# Designing a minibinder for 2-amino-4-hydroxy-6-hydroxymethyldihydropteridine diphosphokinase

The target is 2-amino-4-hydroxy-6-hydroxymethyldihydropteridine diphosphokinase from *Xylanibacter rodentium*.

Target sequence: MATISRQSPQKVIMALGTNTGQNANISLALNRLGNIITDMKCSRKMWTEPIGMKSGTNSTDEKFLNILVSGHCSATHECLREILKNIEIECGRTDASKSEGIIPMDIDVLKYGDNTEHVEDWQRDYIKILIKEI

Starting binder: ENPVEITYSKSFKNFSEEEAKKIAKEIIEVLEKKVGDVVSVKIFLLNPKKGSDGRTLYIEFRNSKGEDYYAVFKNGKLIKIKKIKKQ

None of these binders has been made or tested; all structures and binding effects are predictions.

1. The first mutant changes the starting binder, our template, by Lys42Gln, Glu60Ala and Ile84Leu. Lys42 hydrogen-bonds to the target's Ser74 backbone, Glu60 hydrogen-bonds to target Thr76 and rests against Ile4, Ala75 and Cys79, and Ile84 grazes target Thr76 and Glu78. The predicted effect on binding is unfavorable, so the template stays. The mutant cannot be placed reliably on the target. Alanine cannot reproduce glutamate's reach or hydrogen bonds, a plausible but unproven cause.

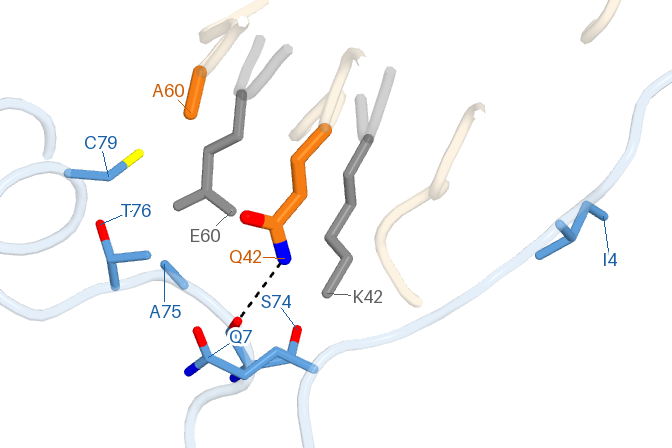
Glu60Ala and Lys42Gln near target Ser74, Thr76 and Cys79, with old side chains gray, new ones orange and target residues blue. These views use one predicted model apiece and draw its polar contacts as dashes; the text goes by what most predictions agree on, which may be fewer bonds.

2. This mutant combines Lys10His, Lys42Gln and Leu46Met. Loop residue Lys10 hydrogen-bonds to the target backbone at Gly34 and Ile37. On strand 2, Lys42 bonds to target Ser74, and Leu46 lies against target Arg32, Ile36, Ile83 and Ile87. The sequence is predicted to bind more tightly and becomes the template. His10 keeps the Gly34 bond and lines target Asn35, Ile36 and Thr38; Met46 covers Arg32, Asn35 and Ile36; Gln42 makes only glancing contact. A ring and a flexible side chain may fit this helix end better, though neither is tested alone.

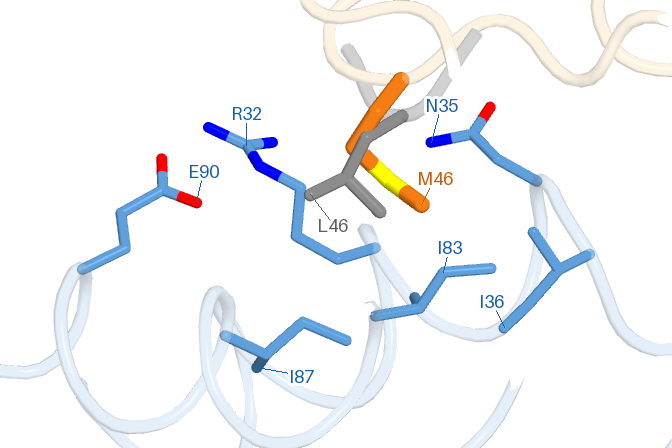
Leu46Met beside target Arg32, Asn35, Ile36 and Ile83.

3. Next come Lys74Asn and Lys80Arg. Lys74 brushes target Asn86, while Lys80, on strand 5, forms a salt bridge with target Glu82 close to the like-charged Lys85. In the prediction this binder underperforms the template, which is kept. Arg80 retains the salt bridge but fits less closely against Glu82, Asn74 makes no lasting contact, and binder Phe44 leaves target Ser74. Preserving a charge apparently does not guarantee the fit around it.

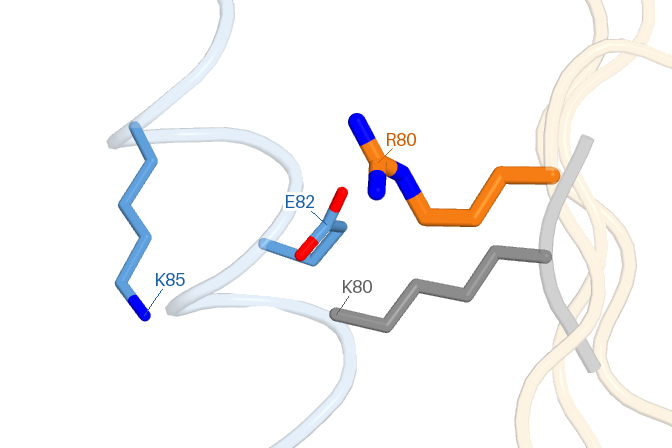
Lys80Arg with target Glu82 and Lys85.

4. Here the changes are Tyr70Phe and Lys80Gln. Tyr70, on strand 4, lies against target Glu78, Cys79 and Glu82, and Lys80 pairs with that same Glu82. The modelled interaction gains strength, and both changes are carried forward. The binder shifts: Phe70 and Phe44 reach target Ile83, Gln80 hydrogen-bonds to target Asn86, and Gln42 gains a bond to target Ser74. Dropping the hydroxyl may let the ring settle on a more hydrophobic patch, while neutral glutamine avoids repulsion from target Lys85.

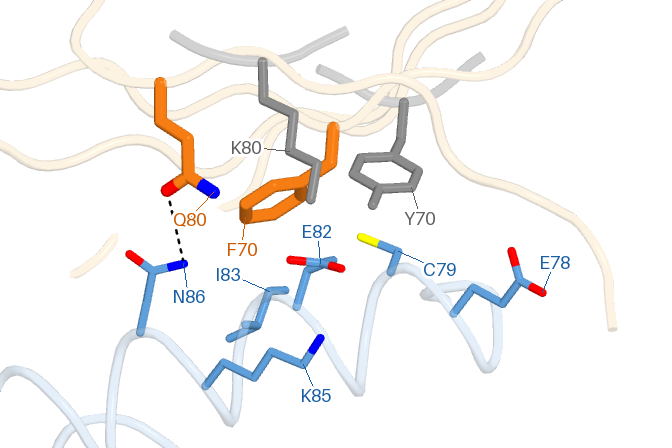
Tyr70Phe and Lys80Gln along target Cys79, Glu82, Ile83 and Asn86.

5. Asn47Thr and Lys86Met both fall in loops. Asn47 skims target Asn31, Arg32 and Asn35, and Lys86 has no stable contact. Binding is computed as likely tighter, making this the new template. Thr47 hydrogen-bonds through its backbone to target Arg32, whereas Met86 stays off the target. Threonine's branched side chain may steady the loop in a useful shape.

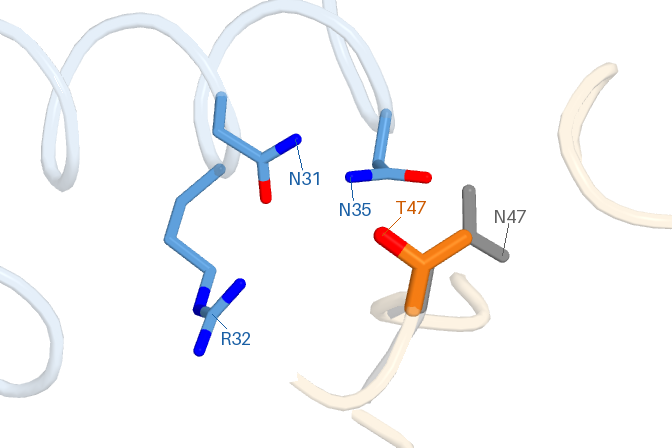
Asn47Thr near target Asn31, Arg32 and Asn35.

6. This mutant carries Lys49Asn and Phe70Tyr. Lys49 leans on target Leu28, and Phe70 sits on target Cys79, Glu82 and Ile83. With these changes, predicted affinity falls, and neither is kept. Tyr70 holds the same neighbors and adds a hydrogen bond to target Asn86, but the shorter Asn49 loses Leu28 and Thr47 loses its bond to target Arg32. The cost could lie in that loop or in accommodating the hydroxyl; an extra hydrogen bond need not be a net gain.

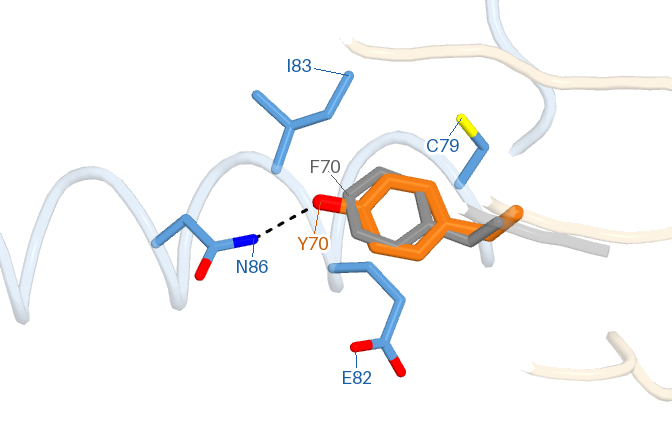
Phe70Tyr among target Cys79, Glu82, Ile83 and Asn86.

7. Ser40Ala is paired with Met86Lys. Ser40 just reaches target Ser5 and Arg6, and Met86 has no steady partner. The computed effect is neutral, so the template stands. Ala40 grazes target Ile4 and Ser5, and Lys86 remains free. Since lysine returns with no evident penalty, the gain in mutant 5 more probably comes from Thr47.

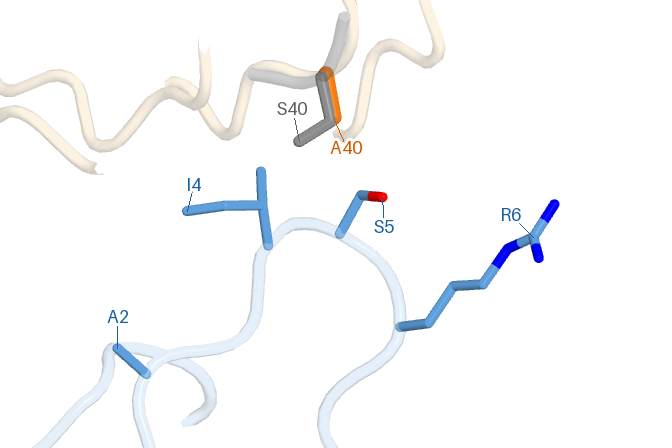
Ser40Ala near target Ile4, Ser5 and Arg6.

8. Met46Leu, Glu60Asp and Phe70Tyr are made together. Met46 covers target Arg32, Asn35 and Ile36; Glu60, on strand 3, hydrogen-bonds to the backbone and side chain of target Thr76; Phe70 rests on target Cys79, Glu82 and Ile83. This sequence is expected to bind much more loosely and is set aside. In a shifted pose, Asp60 keeps the Thr76 bonds, but Leu46 moves to target Asn86 and Tyr70 leaves Cys79 and Ile83. The bond from Gln80 to target Asn86 and the salt bridge from binder Lys82 to target Glu82 also disappear. Individually conservative changes seem able, together, to pull the sheet out of position.

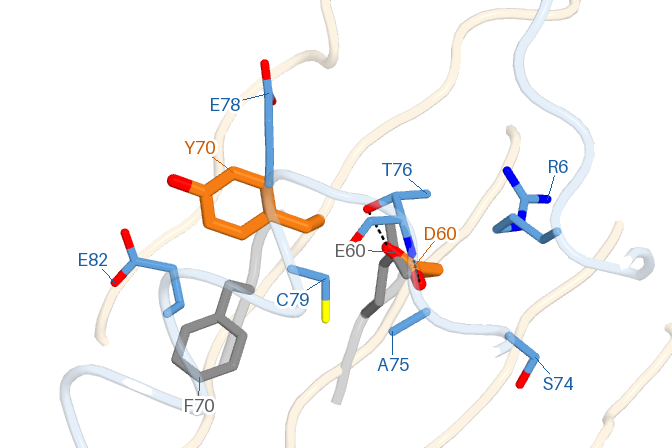
Glu60Asp and Phe70Tyr near target Thr76, Glu78, Cys79 and Glu82.

9. Now the changes are Val41Ile, Phe44Leu and Phe61Val. Val41 brushes target Arg6, Phe44 on strand 2 spans target Ile36, Ala75 and Ile83, and Phe61 has no regular target contact. The binder is predicted to fall far short of the template, which remains. Leu44 reaches only Ile36, while contacts at 41 and 61 are unchanged. Leucine is probably too short to bridge this hydrophobic patch, though the other changes could disturb the binder's fold.

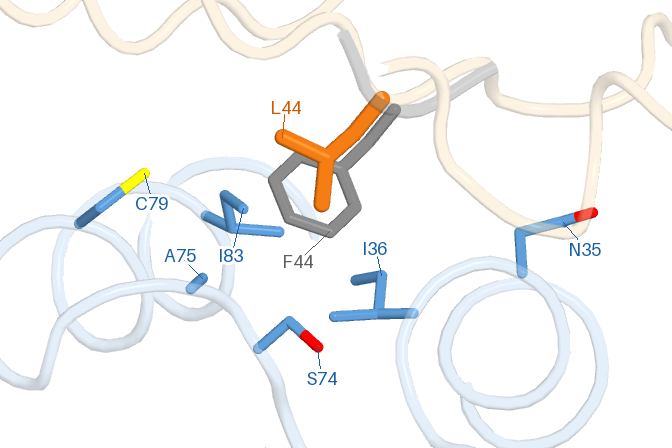
Phe44Leu facing target Ile36, Ala75 and Ile83.

10. This mutant has Phe44Met, Tyr58Arg and Lys82Ala. Phe44 fills the hydrophobic patch, Tyr58 lies against target Ile83 and Asn86, and binder Lys82 forms its salt bridge with target Glu82. The predicted interaction loses a great deal of strength, and the changes are dropped. No dependable binding arrangement emerges. Placing a charge beside Ile83 and removing the salt bridge could each hurt, but their effects cannot be separated from that of Met44.

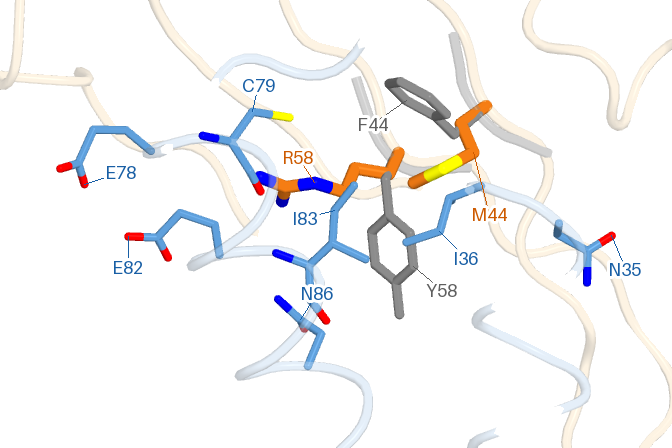
Phe44Met and Tyr58Arg, overlaid on the template's pose, near target Ile36, Ile83 and Asn86.

11. Phe44Asn comes with Lys85Asn. Phe44 contacts target Ile36, Ala75 and Ile83, while binder Lys85 only skims target Glu78. The modelled binder is likely much looser, so the template holds. Asn44 retains only Ile36, Asn85 remains peripheral, and hydrogen bonds from Gln42 to target Ser74 and Gln80 to target Asn86 are lost. A short polar amide seems a poor cover for nonpolar surface.

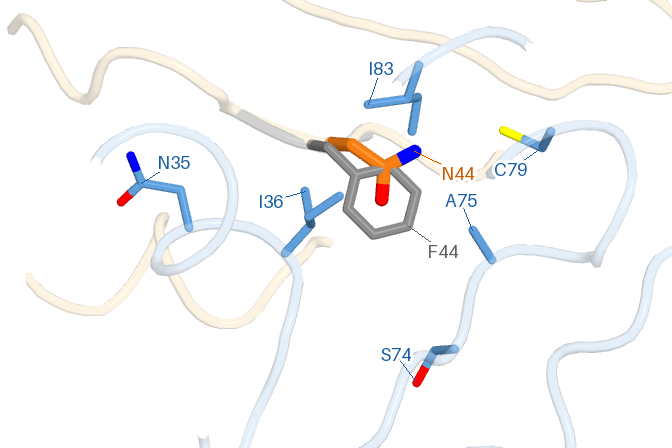
Phe44Asn with target Ile36, Ala75 and Ile83.

12. The next changes are Val39Thr, Phe70Ile and Lys85Trp. Val39 and Lys85 lightly touch target Ala2 and Glu78, respectively, and Phe70 lies on target Cys79, Glu82 and Ile83. Expected affinity falls sharply, and nothing is carried forward. Thr39 and Trp85 find no steady partners. As the binder shifts, both Ile70 and Phe44 lose target Ile83, and Gln80 loses its bond to target Asn86. Hydrophobicity alone appears insufficient at 70, where the flat ring may help set the pose.

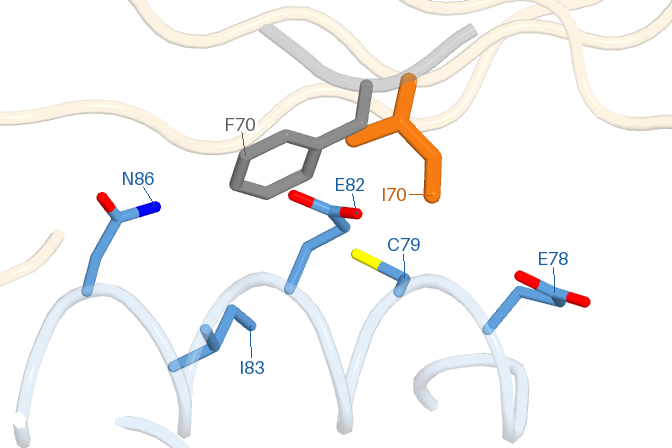
Phe70Ile beside target Glu78, Cys79, Glu82 and Ile83.

13. Glu5Lys and Lys82Glu each reverse a charge. Glu5 makes no consistent target contact, while binder Lys82 pairs with target Glu82. The predicted effect is strongly unfavorable, leaving the template in place. The binder adopts a different pose, with neither new residue engaging the target. Turning a salt bridge into a repulsion between glutamates is the likeliest explanation.

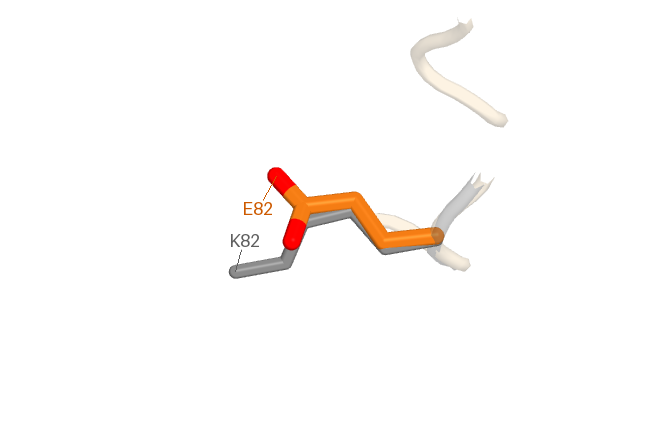
Lys82Glu, with the old binder overlaid on the new pose and no target residue near enough to draw.

14. This mutant joins Glu60Val and Lys85Phe. Glu60 hydrogen-bonds to target Thr76 and touches Cys79, and Lys85 grazes target Glu78. The sequence is computed to bind far more loosely and is not kept. Val60 retains only Cys79, and Phe85 adds little. Gln42's bond to the target Ser74 backbone and Gln80's to target Asn86 also go. Valine may offer neither the hydrogen bonding nor enough surface to hold this site.

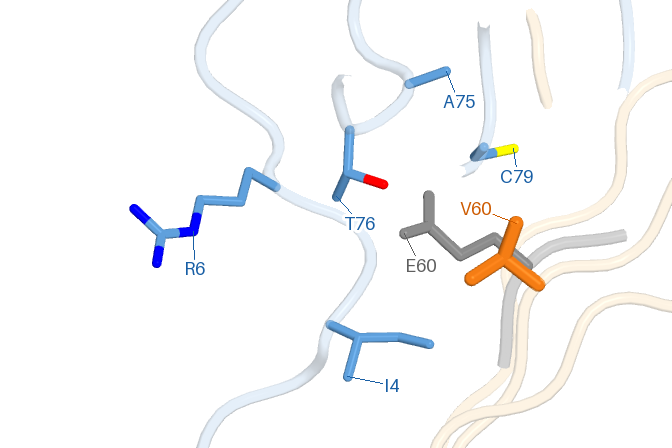
Glu60Val near target Ala75, Thr76 and Cys79.

15. Here we have Phe44Met, Phe61Leu and Lys85His. Phe44 spans target Ile36, Ala75 and Ile83, Phe61 is out of contact, and Lys85 brushes target Glu78. In the prediction this binder roughly matches the template, which stays. Met44 reaches both Ile36 and Ile83, unlike leucine or asparagine, and His85 hydrogen-bonds to target Thr76 and, through its backbone, Glu78. These new bonds may offset those lost at Gln42 and Thr47. Methionine's tolerance here suggests that mutant 10 suffers mainly from its changes at 58 and 82.

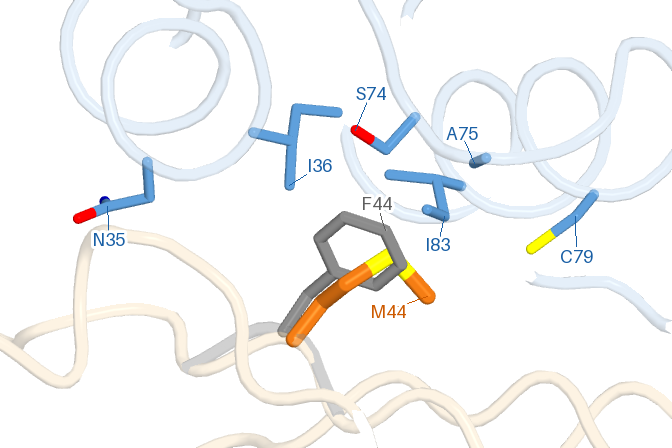
Phe44Met facing target Ile36, Ala75 and Ile83.

16. His10Pro is combined with Gln42Lys. His10 bonds to the target Gly34 backbone and lines Asn35, Ile36 and Thr38; Gln42 bonds to both backbone and side chain of target Ser74. The modelled interaction loses strength, and the template is retained. Pro10, unable to donate a hydrogen bond, only skims Asn35 and Thr38. Lys42 trades the Ser74 side chain for target Gln7, and Gln80 releases target Asn86. The loosened loop is a likely contributor.

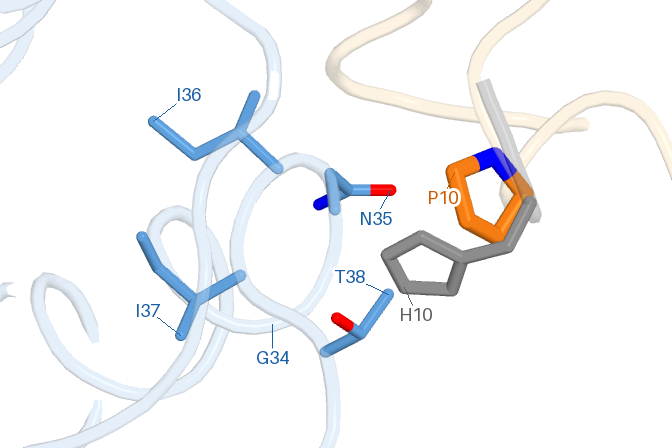
His10Pro beside target Gly34, Asn35, Ile36 and Thr38.

17. Phe61Ile and Arg62Tyr are neighbors on strand 3. Phe61 has no steady target contact, and Arg62 just reaches target Thr3 and Ile4. Predicted binding is likely on par with the template, so neither change is adopted. Ile61 stays clear of the target and Tyr62 settles against Ile4. Contact with the target's possibly mobile N-terminus seems to add little.

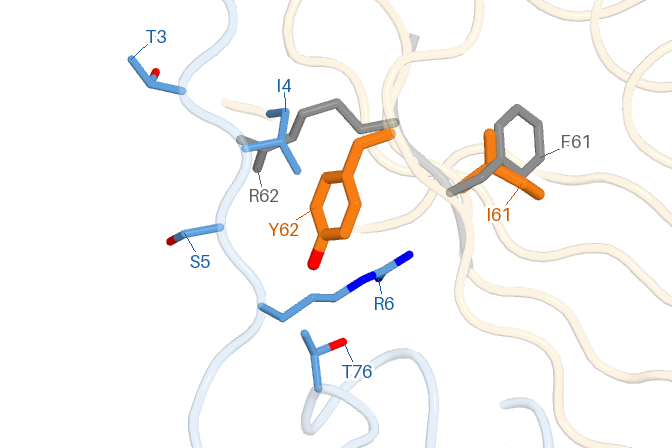
Arg62Tyr and Phe61Ile near target Thr3, Ile4 and Ser5.

18. This mutant carries Glu60Trp and Val72Ile. Glu60 holds target Thr76 by hydrogen bonds, and Val72, on strand 4, grazes target Asn86. Expected affinity stays about where it was, as does the template. The pose shifts, and Trp60 gives up Thr76 to lie on target Glu78 and Cys79. Ile72 meets Asn86, and Ser11 and Met46 gain hydrogen bonds to target Asn35, while Gln42 and Thr47 lose bonds. A large ring and these new contacts may compensate for the missing Thr76 bonds in a way valine cannot.

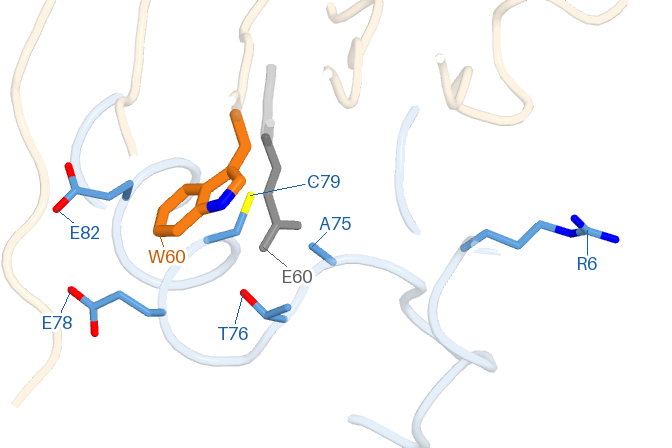
Glu60Trp near target Thr76, Glu78 and Cys79.

The best design overall is mutant 5, carrying Lys10His, Lys42Gln, Leu46Met, Asn47Thr, Tyr70Phe, Lys80Gln and Lys86Met. It is predicted to bind far better than the starting binder, with a confidently modelled interface.

Final binder: ENPVEITYSHSFKNFSEEEAKKIAKEIIEVLEKKVGDVVSVQIFLMTPKKGSDGRTLYIEFRNSKGEDYFAVFKNGKLIQIKKIKMQ

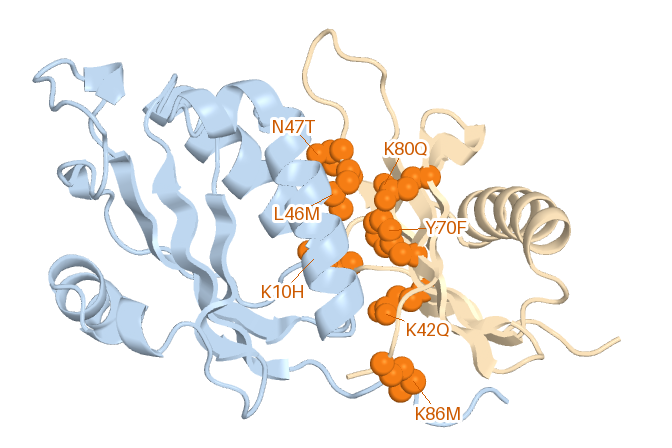
The final complex, with the target pale blue, the binder pale orange and side chains that differ from the start as orange spheres.

The predictions favor a hydrophobic center on the binder's sheet, covering target Ile36, Ala75, Cys79 and Ile83. Binder position 44 suits phenylalanine, with methionine tolerated in one combination; position 70 suits phenylalanine; and Tyr58 is worth keeping against target Ile83 and Asn86. Along the target helix bearing Arg32 and Asn35, they favor His10, Met46 and Thr47, with a long Lys49 reaching target Leu28.

Around that center, the favored partners are polar: Gln42 for target Ser74, Glu60 for Thr76, neutral Gln80 for Asn86 and positive Lys82 for Glu82. Tryptophan at 60 is tolerated alongside Ile72, without predicted gain, and binder positions 40, 62 and 86 appear permissive. Because changes always come in groups, each preference is an inference. On that basis, the predictions argue against leucine or asparagine at 44, alanine or valine at 60, tyrosine or isoleucine at 70, proline at 10, and removing or reversing the positive charge at binder position 82.